# Fitting a minibinder to a DUF1874 protein

How does a binder grip a strand and the loops beside it? A strand's backbone needs well-aligned hydrogen-bond partners, while loops that mix nonpolar and charged groups call for matching shape and chemistry. A bacterial DUF1874 domain-containing protein poses this problem to a 90-residue minibinder.

Target sequence: MFKAILSTTVLPIDGTYCVRTLTGTEREDALRSLAGVPHYVGHPDTKKIVEALGAVPAPSKLFSGLAIGERALCFPIKQGLSSRGQEGFSSPHQAVEEIEKLDVRVITRLE

Starting binder: GREERERIIVDLEVRYRDRRDGRRFEADLRITRDIRRRGNEEIIRNVIDEVSEGDFSDRDTRRVLEQFIGQITEDELRRNPRRRIDIDNR

A model of the two together, with the target as the first chain:
């Protein structure tokens, strides 16, 4: 399904990519499809979210890129999601509750 | 739907250090990012060209640079079309 989960909108270089923000049923289906998917997420709160959804730390620190037609998922971090009252995310409980507000983007390599 | 088109050209002076093996290099790079937007979809083409001699031949070093450069937001690229970057890979 997804080859990888990436930290932000990380665009592999040398290629053509389609990036779409997922909404509605597509978004929920993508979030349910993370079991066993390797992730390259370093941000602590985003890491907790994707691992709670079944993603696993990638065996390598370096993402090897996408073949044509392969897809990756990314969770762009919005500045305002974690700024209330404290620096960074406020708590694990609140990070999970914030999943509904996160943009979920799919990156597909076209060429 | 209307299609919006944008081309971003950024010149980077890069200093790279890999603490894992002590590798270092310096290079001048040019990034060209072509973006076509329609609705919730963006079609993006990225090209990195080395514009001066540098030690940008190693595949692992290139991939670290590609990941770092890919994390720079489009707004940041637009504001700083020429910039110096120090990368300290762990």
């Amino acid at each position: 399904m997804f080859k990888a989960i990436l930290s932000t909108t990380v665009l592999p270089i040398d290629g053509t990519y389609c990036v779409r923000t997922l909404t509605g049923t597509e978004r929920e289906d993508a979030l349910r499809s993370l079991a066993g998917v390797p992730h390259y997420v370093g941000h602590p709160d985003t890491k907790k979210i994707v691992e709670a959804l079944g993603a696993v730390p990638a065996p390598s620190k370096l993402f090897s890129g996408l073949a044509i037609g392969e897809r990756a998922l990314c969770f762009p971090i919005k500045q305002g999601l974690s700024s209330r009252g404290q620096e960074g995310f406020s708590s694990p409980h609140q990070a999970v509750e914030e999943i509904e507000k996160l943009d979920v983007r799919v990156i597909t390599r076209l060429e | 739907g209307r299609e919006e088109r944008e081309r971003i050209i950024v010149d980077l002076e890069v200093r790279y250090r890999d603490r894992r093996d002590g590798r270092r290099f310096e290079a001048d790079l040019r990034i060209t990012r072509d973006i076509r937007r329609r609705g919730n979809e963006e079609i993006i083409r990225n090209v990195i060209d080395e514009v001066s001699e540098g030690d940008f031949s190693d595949r692992d070093t290139r991939r670290v640079l590609e990941q770092f450069i890919g994390q720079i937001t489009e707004d940041e690229l637009r504001r700083n079309p020429r910039r110096r970057i120090d990368i300290d890979n762990r």

Initially, the binder's third strand pairs with the target from Asp14 to Thr21, and its first helix meets target loop residues Ile13, Asp14, Leu62 and Ser64. All structures and binding changes here are predictions, not measurements.

Each variant is built on the baseline, the best design so far, and its mutations are kept only where stated. Residues below are the binder's unless labelled as the target's.

## 1. Positions 40 and 60

Loop residue Asn40 hydrogen-bonds to target Thr21; helical Asp60 grazes target Leu62. With aspartate in place of Asn40 and serine in place of Asp60, is binding increased, decreased or unchanged?

Predicted binding is essentially unchanged. Asp40 loses the hydrogen bonds and Ser60 makes no lasting contact, suggesting that the original contacts are dispensable here.

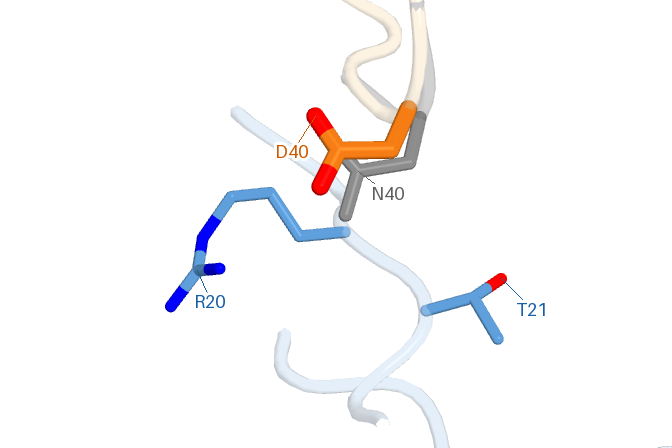
Aspartate in place of Asn40 near target Arg20 and Thr21, with the old side chain gray, the new orange and the target blue. These views use one predicted model apiece and draw its polar contacts as dashes; a bond that most other predictions lack is treated as absent in the text.

## 2. Positions 46 and 47

On the pairing strand, Asn46 touches target Ile13 and backbone-bonds to target Asp14 and Gly15; Val47 skims target Asp14. How would glutamine in place of Asn46 and arginine in place of Val47 fare?

Better, by prediction, and this becomes the baseline. Gln46 bonds to the backbones of target Leu11 and Gly15, while Arg47 remains peripheral. The binder shifts, bringing Arg33 to target Thr9 and Val10 but breaking Arg62's salt bridge to target Asp14. Glutamine's longer reach may help, though neither mutation is tested alone.

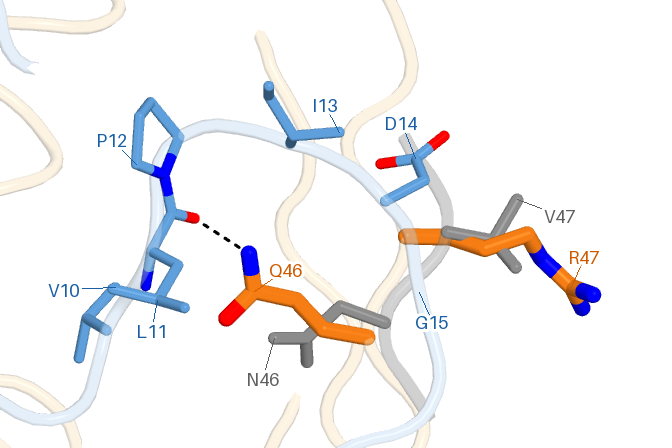
Glutamine in place of Asn46 and arginine in place of Val47, beside target Val10 through Gly15.

## 3. Positions 40, 69 and 71

Asn40 bonds to target Thr21; on the first helix, Ile69 rests against target Val10 and Gln71 brushes target Thr8. How would you characterise leucine in place of both Asn40 and Ile69, with aspartate in place of Gln71?

Strongly unfavourable for predicted binding. No reliable bound arrangement emerges, so contacts cannot identify the cause.

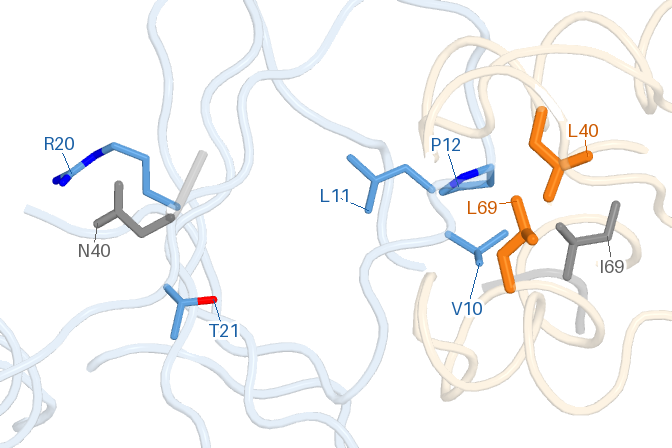
Leucine in place of Asn40 and Ile69, overlaid on the baseline pose near target Val10 and Thr21.

## 4. Position 71

Gln71 only brushes target Thr8. What does serine in place of Gln71 do to affinity?

It leaves computed affinity about the same. Ser71 has no persistent partner, so glutamine's light contact probably contributes little.

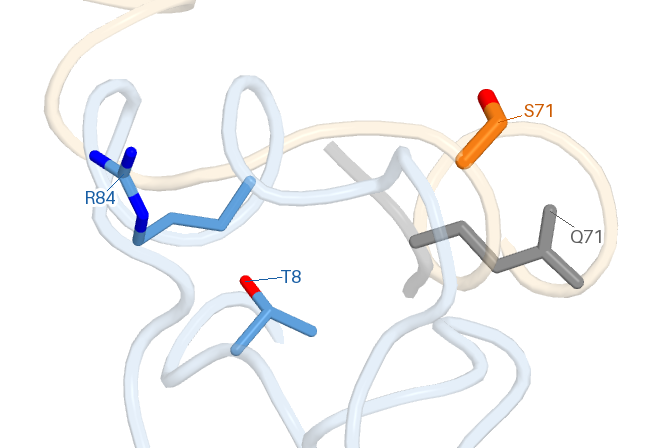
Serine in place of Gln71, near target Thr8 and Arg84.

## 5. Positions 50, 66 and 67

Strand residue Glu50 lacks a regular target partner; helical Glu66 touches target Pro12, and Gln67 grazes target Lys61 and Leu62. Suppose we put phenylalanine in place of Glu50, methionine in place of Glu66 and arginine in place of Gln67. Is the binder poorer?

No, it is predicted to be better and becomes the baseline. Met66 still touches target Pro12, Arg67 grazes target Leu62, and Phe50 stays unengaged. A nonpolar neighbour plausibly suits proline's ring, but the credit cannot be divided.

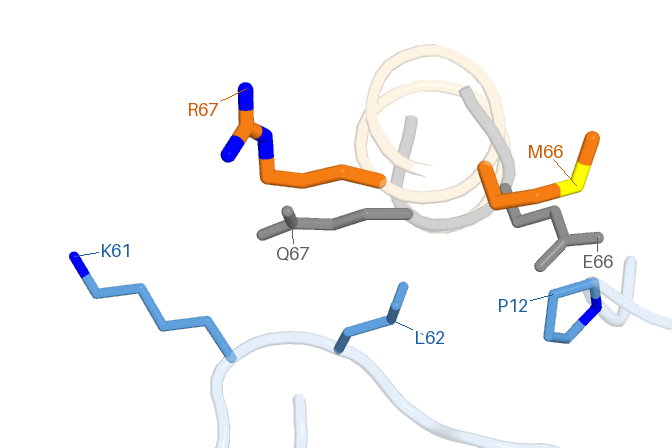
Methionine in place of Glu66 and arginine in place of Gln67, near target Pro12, Lys61 and Leu62.

## 6. Positions 45, 47 and 74

Strand residues Arg45 and Arg47 skim target Asp14 through Thr16. On the second helix, Glu74 hydrogen-bonds to target Thr9 and salt-bridges target Arg105. Does binding rise, fall or hold with threonine in place of Arg45, leucine in place of Arg47 and tyrosine in place of Glu74?

Predicted binding falls. Thr45 gains a hydrogen bond to target Thr16, but Tyr74 loses both polar links and Arg33 loses one to target Thr9. The losses may outweigh the gain.

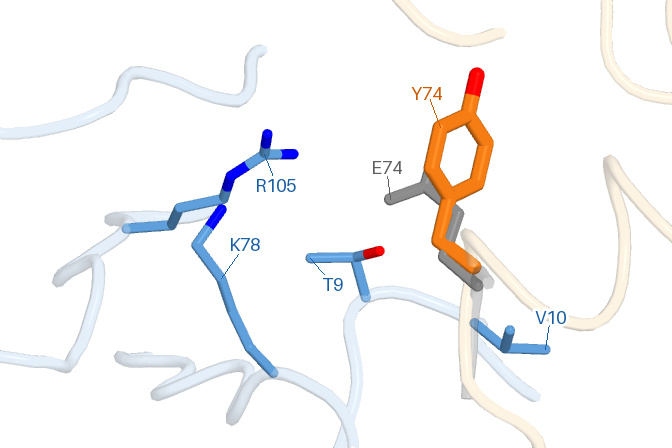
Tyrosine in place of Glu74, near target Thr9, Val10 and Arg105.

## 7. Positions 41, 66 and 89

Strand residue Glu41 lies against target Cys18 and Arg20, and Met66 against target Pro12; Asn89, on the last strand, is unengaged. How would valine in place of Glu41, alanine in place of Met66 and aspartate in place of Asn89 compare?

They are expected to bind better and join the baseline. Val41 retains target Arg20, Ala66 retains target Pro12, and Asp89 finds no steady partner. Contacts leave the gain unexplained, though valine's preference for strands might contribute.

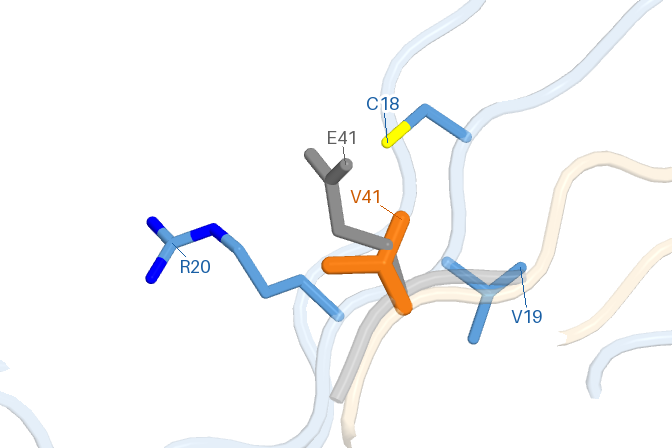
Valine in place of Glu41, beside target Cys18, Val19 and Arg20.

## 8. Position 29

Leu29, on the second strand, makes no sustained target contact. Is alanine in place of Leu29 favourable, unfavourable or neutral?

Favourable: modelled binding improves, giving a new baseline. Ala29 is also unengaged, but contacts elsewhere change, with Gln46 now touching target Val10. The effect is presumably indirect, perhaps through repacking within the binder.

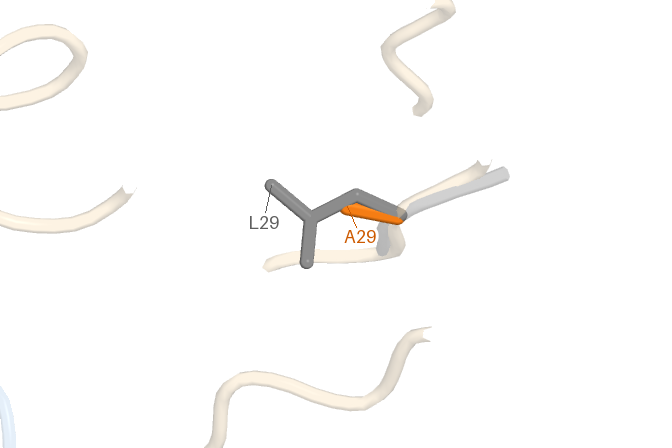
Alanine in place of Leu29, with no target residue close enough to show.

## 9. Position 62

In this baseline, helical Arg62 touches target Pro12 and again salt-bridges target Asp14. What does phenylalanine in place of Arg62 do to affinity?

It reduces predicted affinity. Phe62 still meets target Pro12 but cannot pair with a carboxylate, which probably explains the cost.

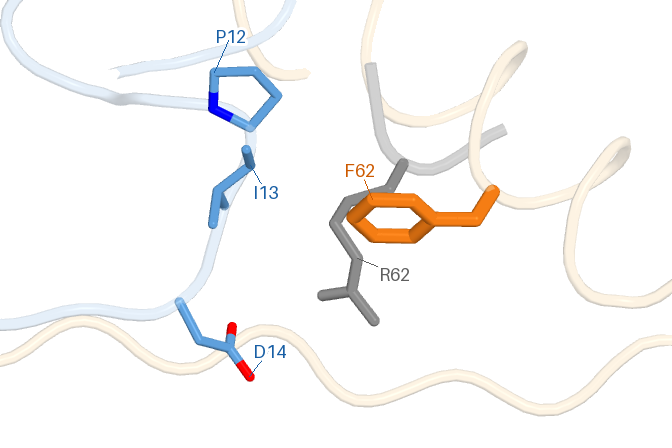
Phenylalanine in place of Arg62, near target Pro12, Ile13 and Asp14.

## 10. Positions 51, 77 and 90

Strand residue Val51 and helical Leu77 lack stable target contacts; terminal Arg90 grazes target Lys61. Suppose the binder has glutamate in place of Val51, methionine in place of Leu77 and glutamine in place of Arg90. Does binding suffer?

No, it is predicted to be about as good. The replacements remain just as peripheral, which likely explains the tolerance.

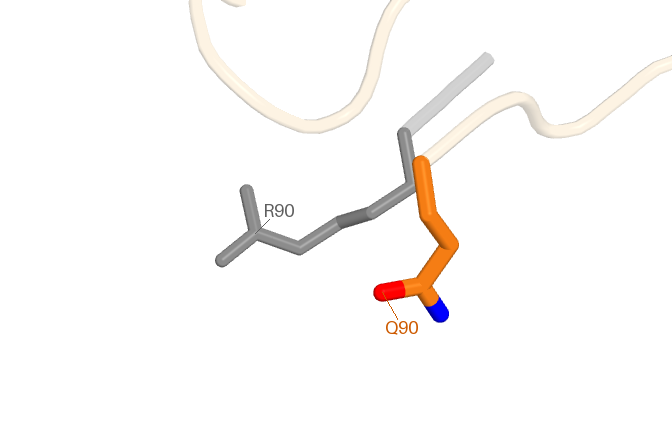
Glutamine in place of Arg90, with no target residue near enough to draw.

## 11. Position 70

Gly70, in the first helix, hydrogen-bonds through its backbone to target Thr8. Does proline in place of Gly70 increase, decrease or preserve binding?

Computed binding decreases greatly. The binder shifts, Pro70 meets target Leu11 through Ile13, and Arg33 loses a bond to target Thr9. Proline adds bulk and lacks a backbone NH, so it probably disturbs the helix and its seating.

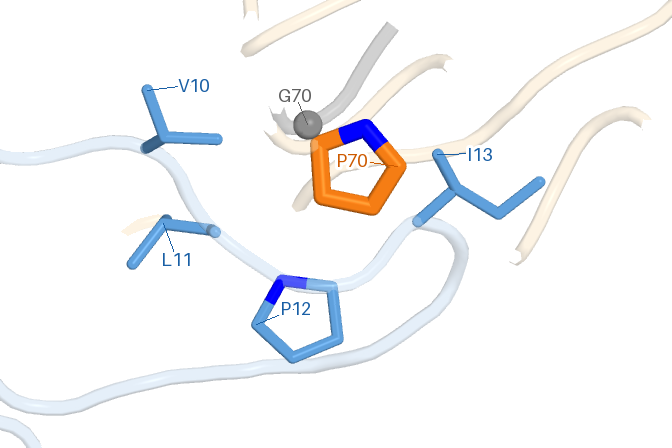
Proline in place of Gly70 near target Val10 through Ile13, with the baseline overlaid on the variant's pose.

## 12. Positions 33, 47 and 90

Second-strand Arg33 bonds to target Thr9, Arg47 now leans on target Asp14, and Arg90 grazes target Lys61. How would glycine in place of Arg33, tyrosine in place of Arg47 and isoleucine in place of Arg90 fare?

Far worse, by prediction. Tyr47 still meets target Asp14, but Gly33 and Ile90 are disengaged. Losing Arg33's hydrogen bonds and Arg47's charge could both matter.

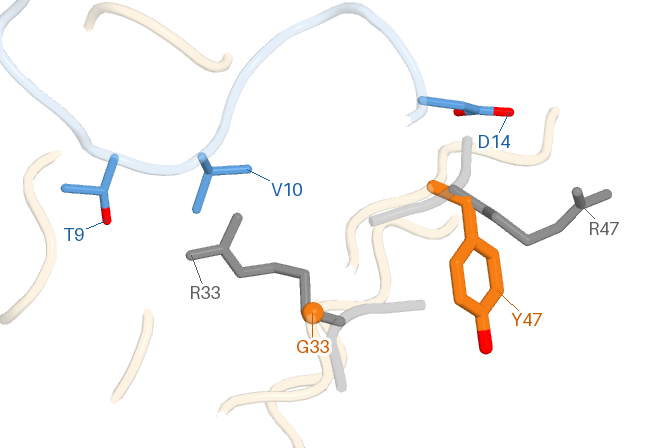
Glycine in place of Arg33 and tyrosine in place of Arg47, near target Thr9, Val10 and Asp14.

## 13. Positions 47 and 48

Arg47 touches target Asp14, to which neighbouring Ile48 bonds through its backbone. How would you characterise lysine in place of Arg47 with valine in place of Ile48?

Very unfavourable for modelled binding. Both contacts survive, although Gln46 loses packing against target Val10 and Arg62 against target Pro12. Exact shape may matter, but contacts hardly explain so large a drop.

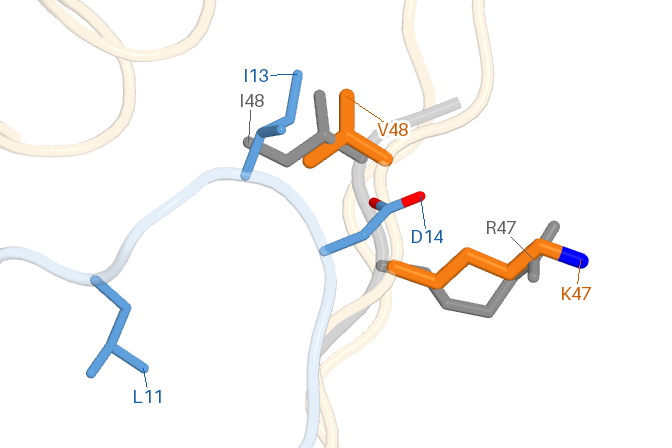
Lysine in place of Arg47 and valine in place of Ile48, near target Leu11, Ile13 and Asp14.

## 14. Positions 40, 44 and 48

Asn40 bonds to target Thr21 and Ile48 to target Asp14; between them, Ile44 backbone-pairs with target Tyr17 and touches target Val19. What happens to affinity with phenylalanine in place of both Asn40 and Ile48, and valine in place of Ile44?

Predicted affinity drops sharply. Backbone bonding persists, with Phe40 against target Thr21 and Thr23 and Phe48 against target Pro12. However, Val44 loses target Val19 and Arg62 loses its salt bridge; the added aromatic packing apparently cannot compensate.

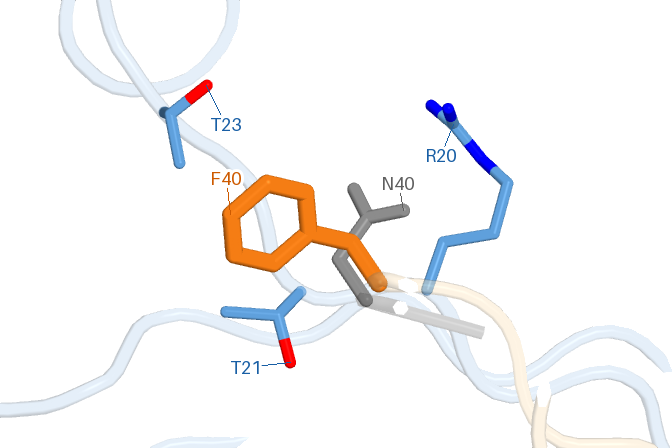
Phenylalanine in place of Asn40, near target Arg20, Thr21 and Thr23.

## 15. Positions 33, 40 and 42

Arg33, Asn40 and strand residue Glu42 bond to target Thr9, Thr21 and Val19, respectively. Suppose we put glutamate in place of Arg33, glutamine in place of Asn40 and histidine in place of Glu42. Is the binder poorer?

Yes, poorer binding is predicted. Gln40 and His42 preserve backbone pairing, but Glu33 merely brushes target Val10. Its inability to donate arginine's hydrogen bonds is one plausible cause.

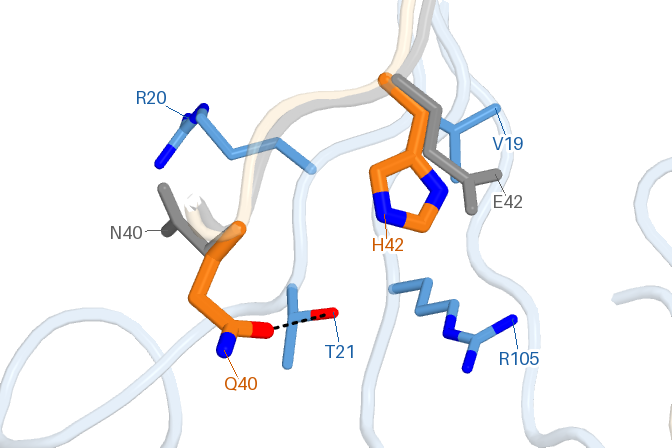
Glutamine in place of Asn40 and histidine in place of Glu42, near target Val19 through Thr21.

## 16. Positions 44, 46 and 69

Ile44 touches target Val19; Gln46 and Ile69 touch target Val10, and Gln46 bonds to target Leu11. Does binding rise, fall or hold with valine in place of Ile44, isoleucine in place of Gln46 and leucine in place of Ile69?

Computed binding falls steeply. Strand pairing survives and Leu69 keeps its contact, but Val44 loses target Val19, while Ile46 trades target Val10 and Leu11 for Tyr17. Shorter reach and the missing amide may both contribute.

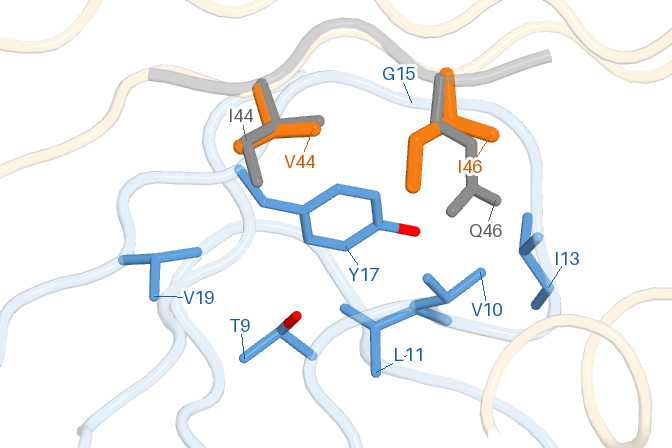
Valine in place of Ile44 and isoleucine in place of Gln46, near target Leu11, Tyr17 and Val19.

## 17. Positions 45, 47 and 70

Arg45 skims target Gly15 and Thr16, Arg47 touches target Asp14, and Gly70 bonds to target Thr8. How would tyrosine in place of Arg45, phenylalanine in place of Arg47 and aspartate in place of Gly70 fare?

Far worse in the prediction, with no dependable placement on the target. Asp70 might crowd the target loop, though the aromatic mutations could also be responsible.

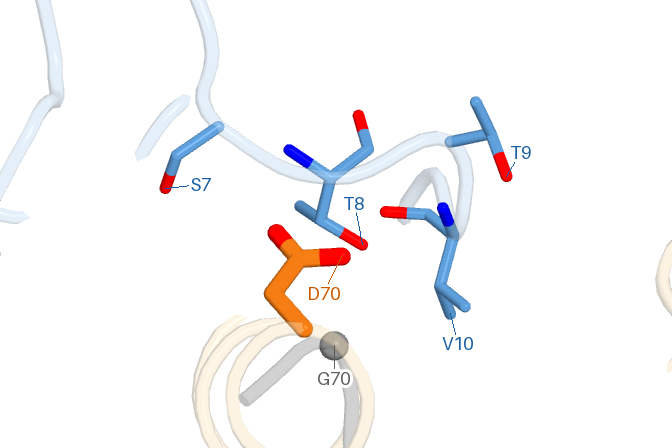
Aspartate in place of Gly70, overlaid on the baseline pose near target Ser7 through Val10.

## 18. Positions 41, 44 and 48

Val41, Ile44 and Ile48 meet target Arg20, Val19 and Asp14, respectively. How would you characterise phenylalanine in place of Val41, aspartate in place of Ile44 and tyrosine in place of Ile48?

Highly unfavourable for predicted binding, and the bound geometry is uncertain. Placing a charge beside nonpolar target Val19 is one possible reason.

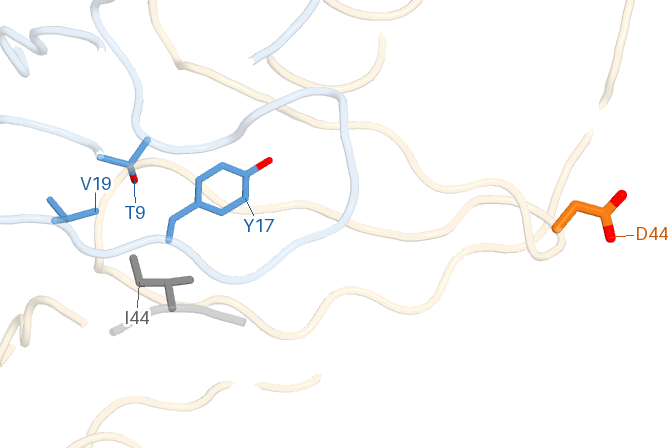
Aspartate in place of Ile44, overlaid on the baseline pose near target Thr9, Tyr17 and Val19.

## What the target wants

Variant 8 is best overall, with far better predicted binding than the start. It accumulates Ala29, Val41, Gln46, Arg47, Phe50, Ala66, Arg67 and Asp89.

Final binder: GREERERIIVDLEVRYRDRRDGRRFEADARITRDIRRRGNVEIIRQRIDFVSEGDFSDRDTRRVLARFIGQITEDELRRNPRRRIDIDDR

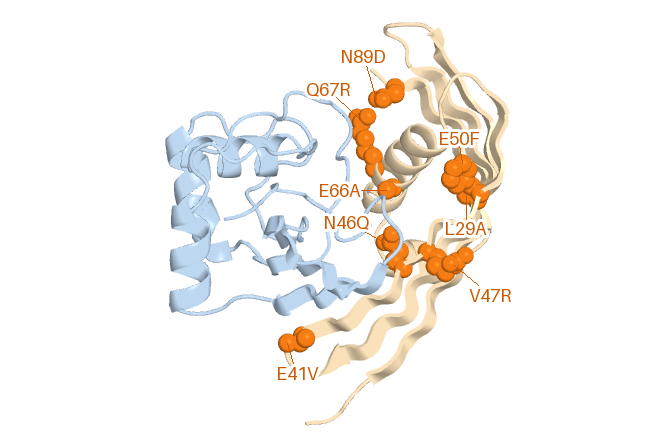
The final complex, with the target pale blue, the binder pale orange and mutated side chains as orange spheres.

The predictions favour a strand paired along target Asp14 through Thr21, with branched nonpolar Val41, Ile43 and Ile44 against target Arg20, Cys18 and Val19. Around the target's Thr8 to Asp14 loop, they favour long polar side chains: Arg33 for target Thr9, Gln46 for the backbone of target Leu11, and Arg47 and Arg62 for target Asp14. The helix fits this loop with small Ala66 and Gly70 and nonpolar Ile69, while Arg63 and Val64 cover target Leu62. Away from the interface, alanine is preferred to leucine at position 29.

The predictions argue directly against proline at binder position 70 and phenylalanine at 62. Less certainly, because the mutations come in groups, they discourage replacing Arg33, Ile44, Gln46, Arg47, Ile48, Ile69 or Glu74, in several cases even with close chemical relatives.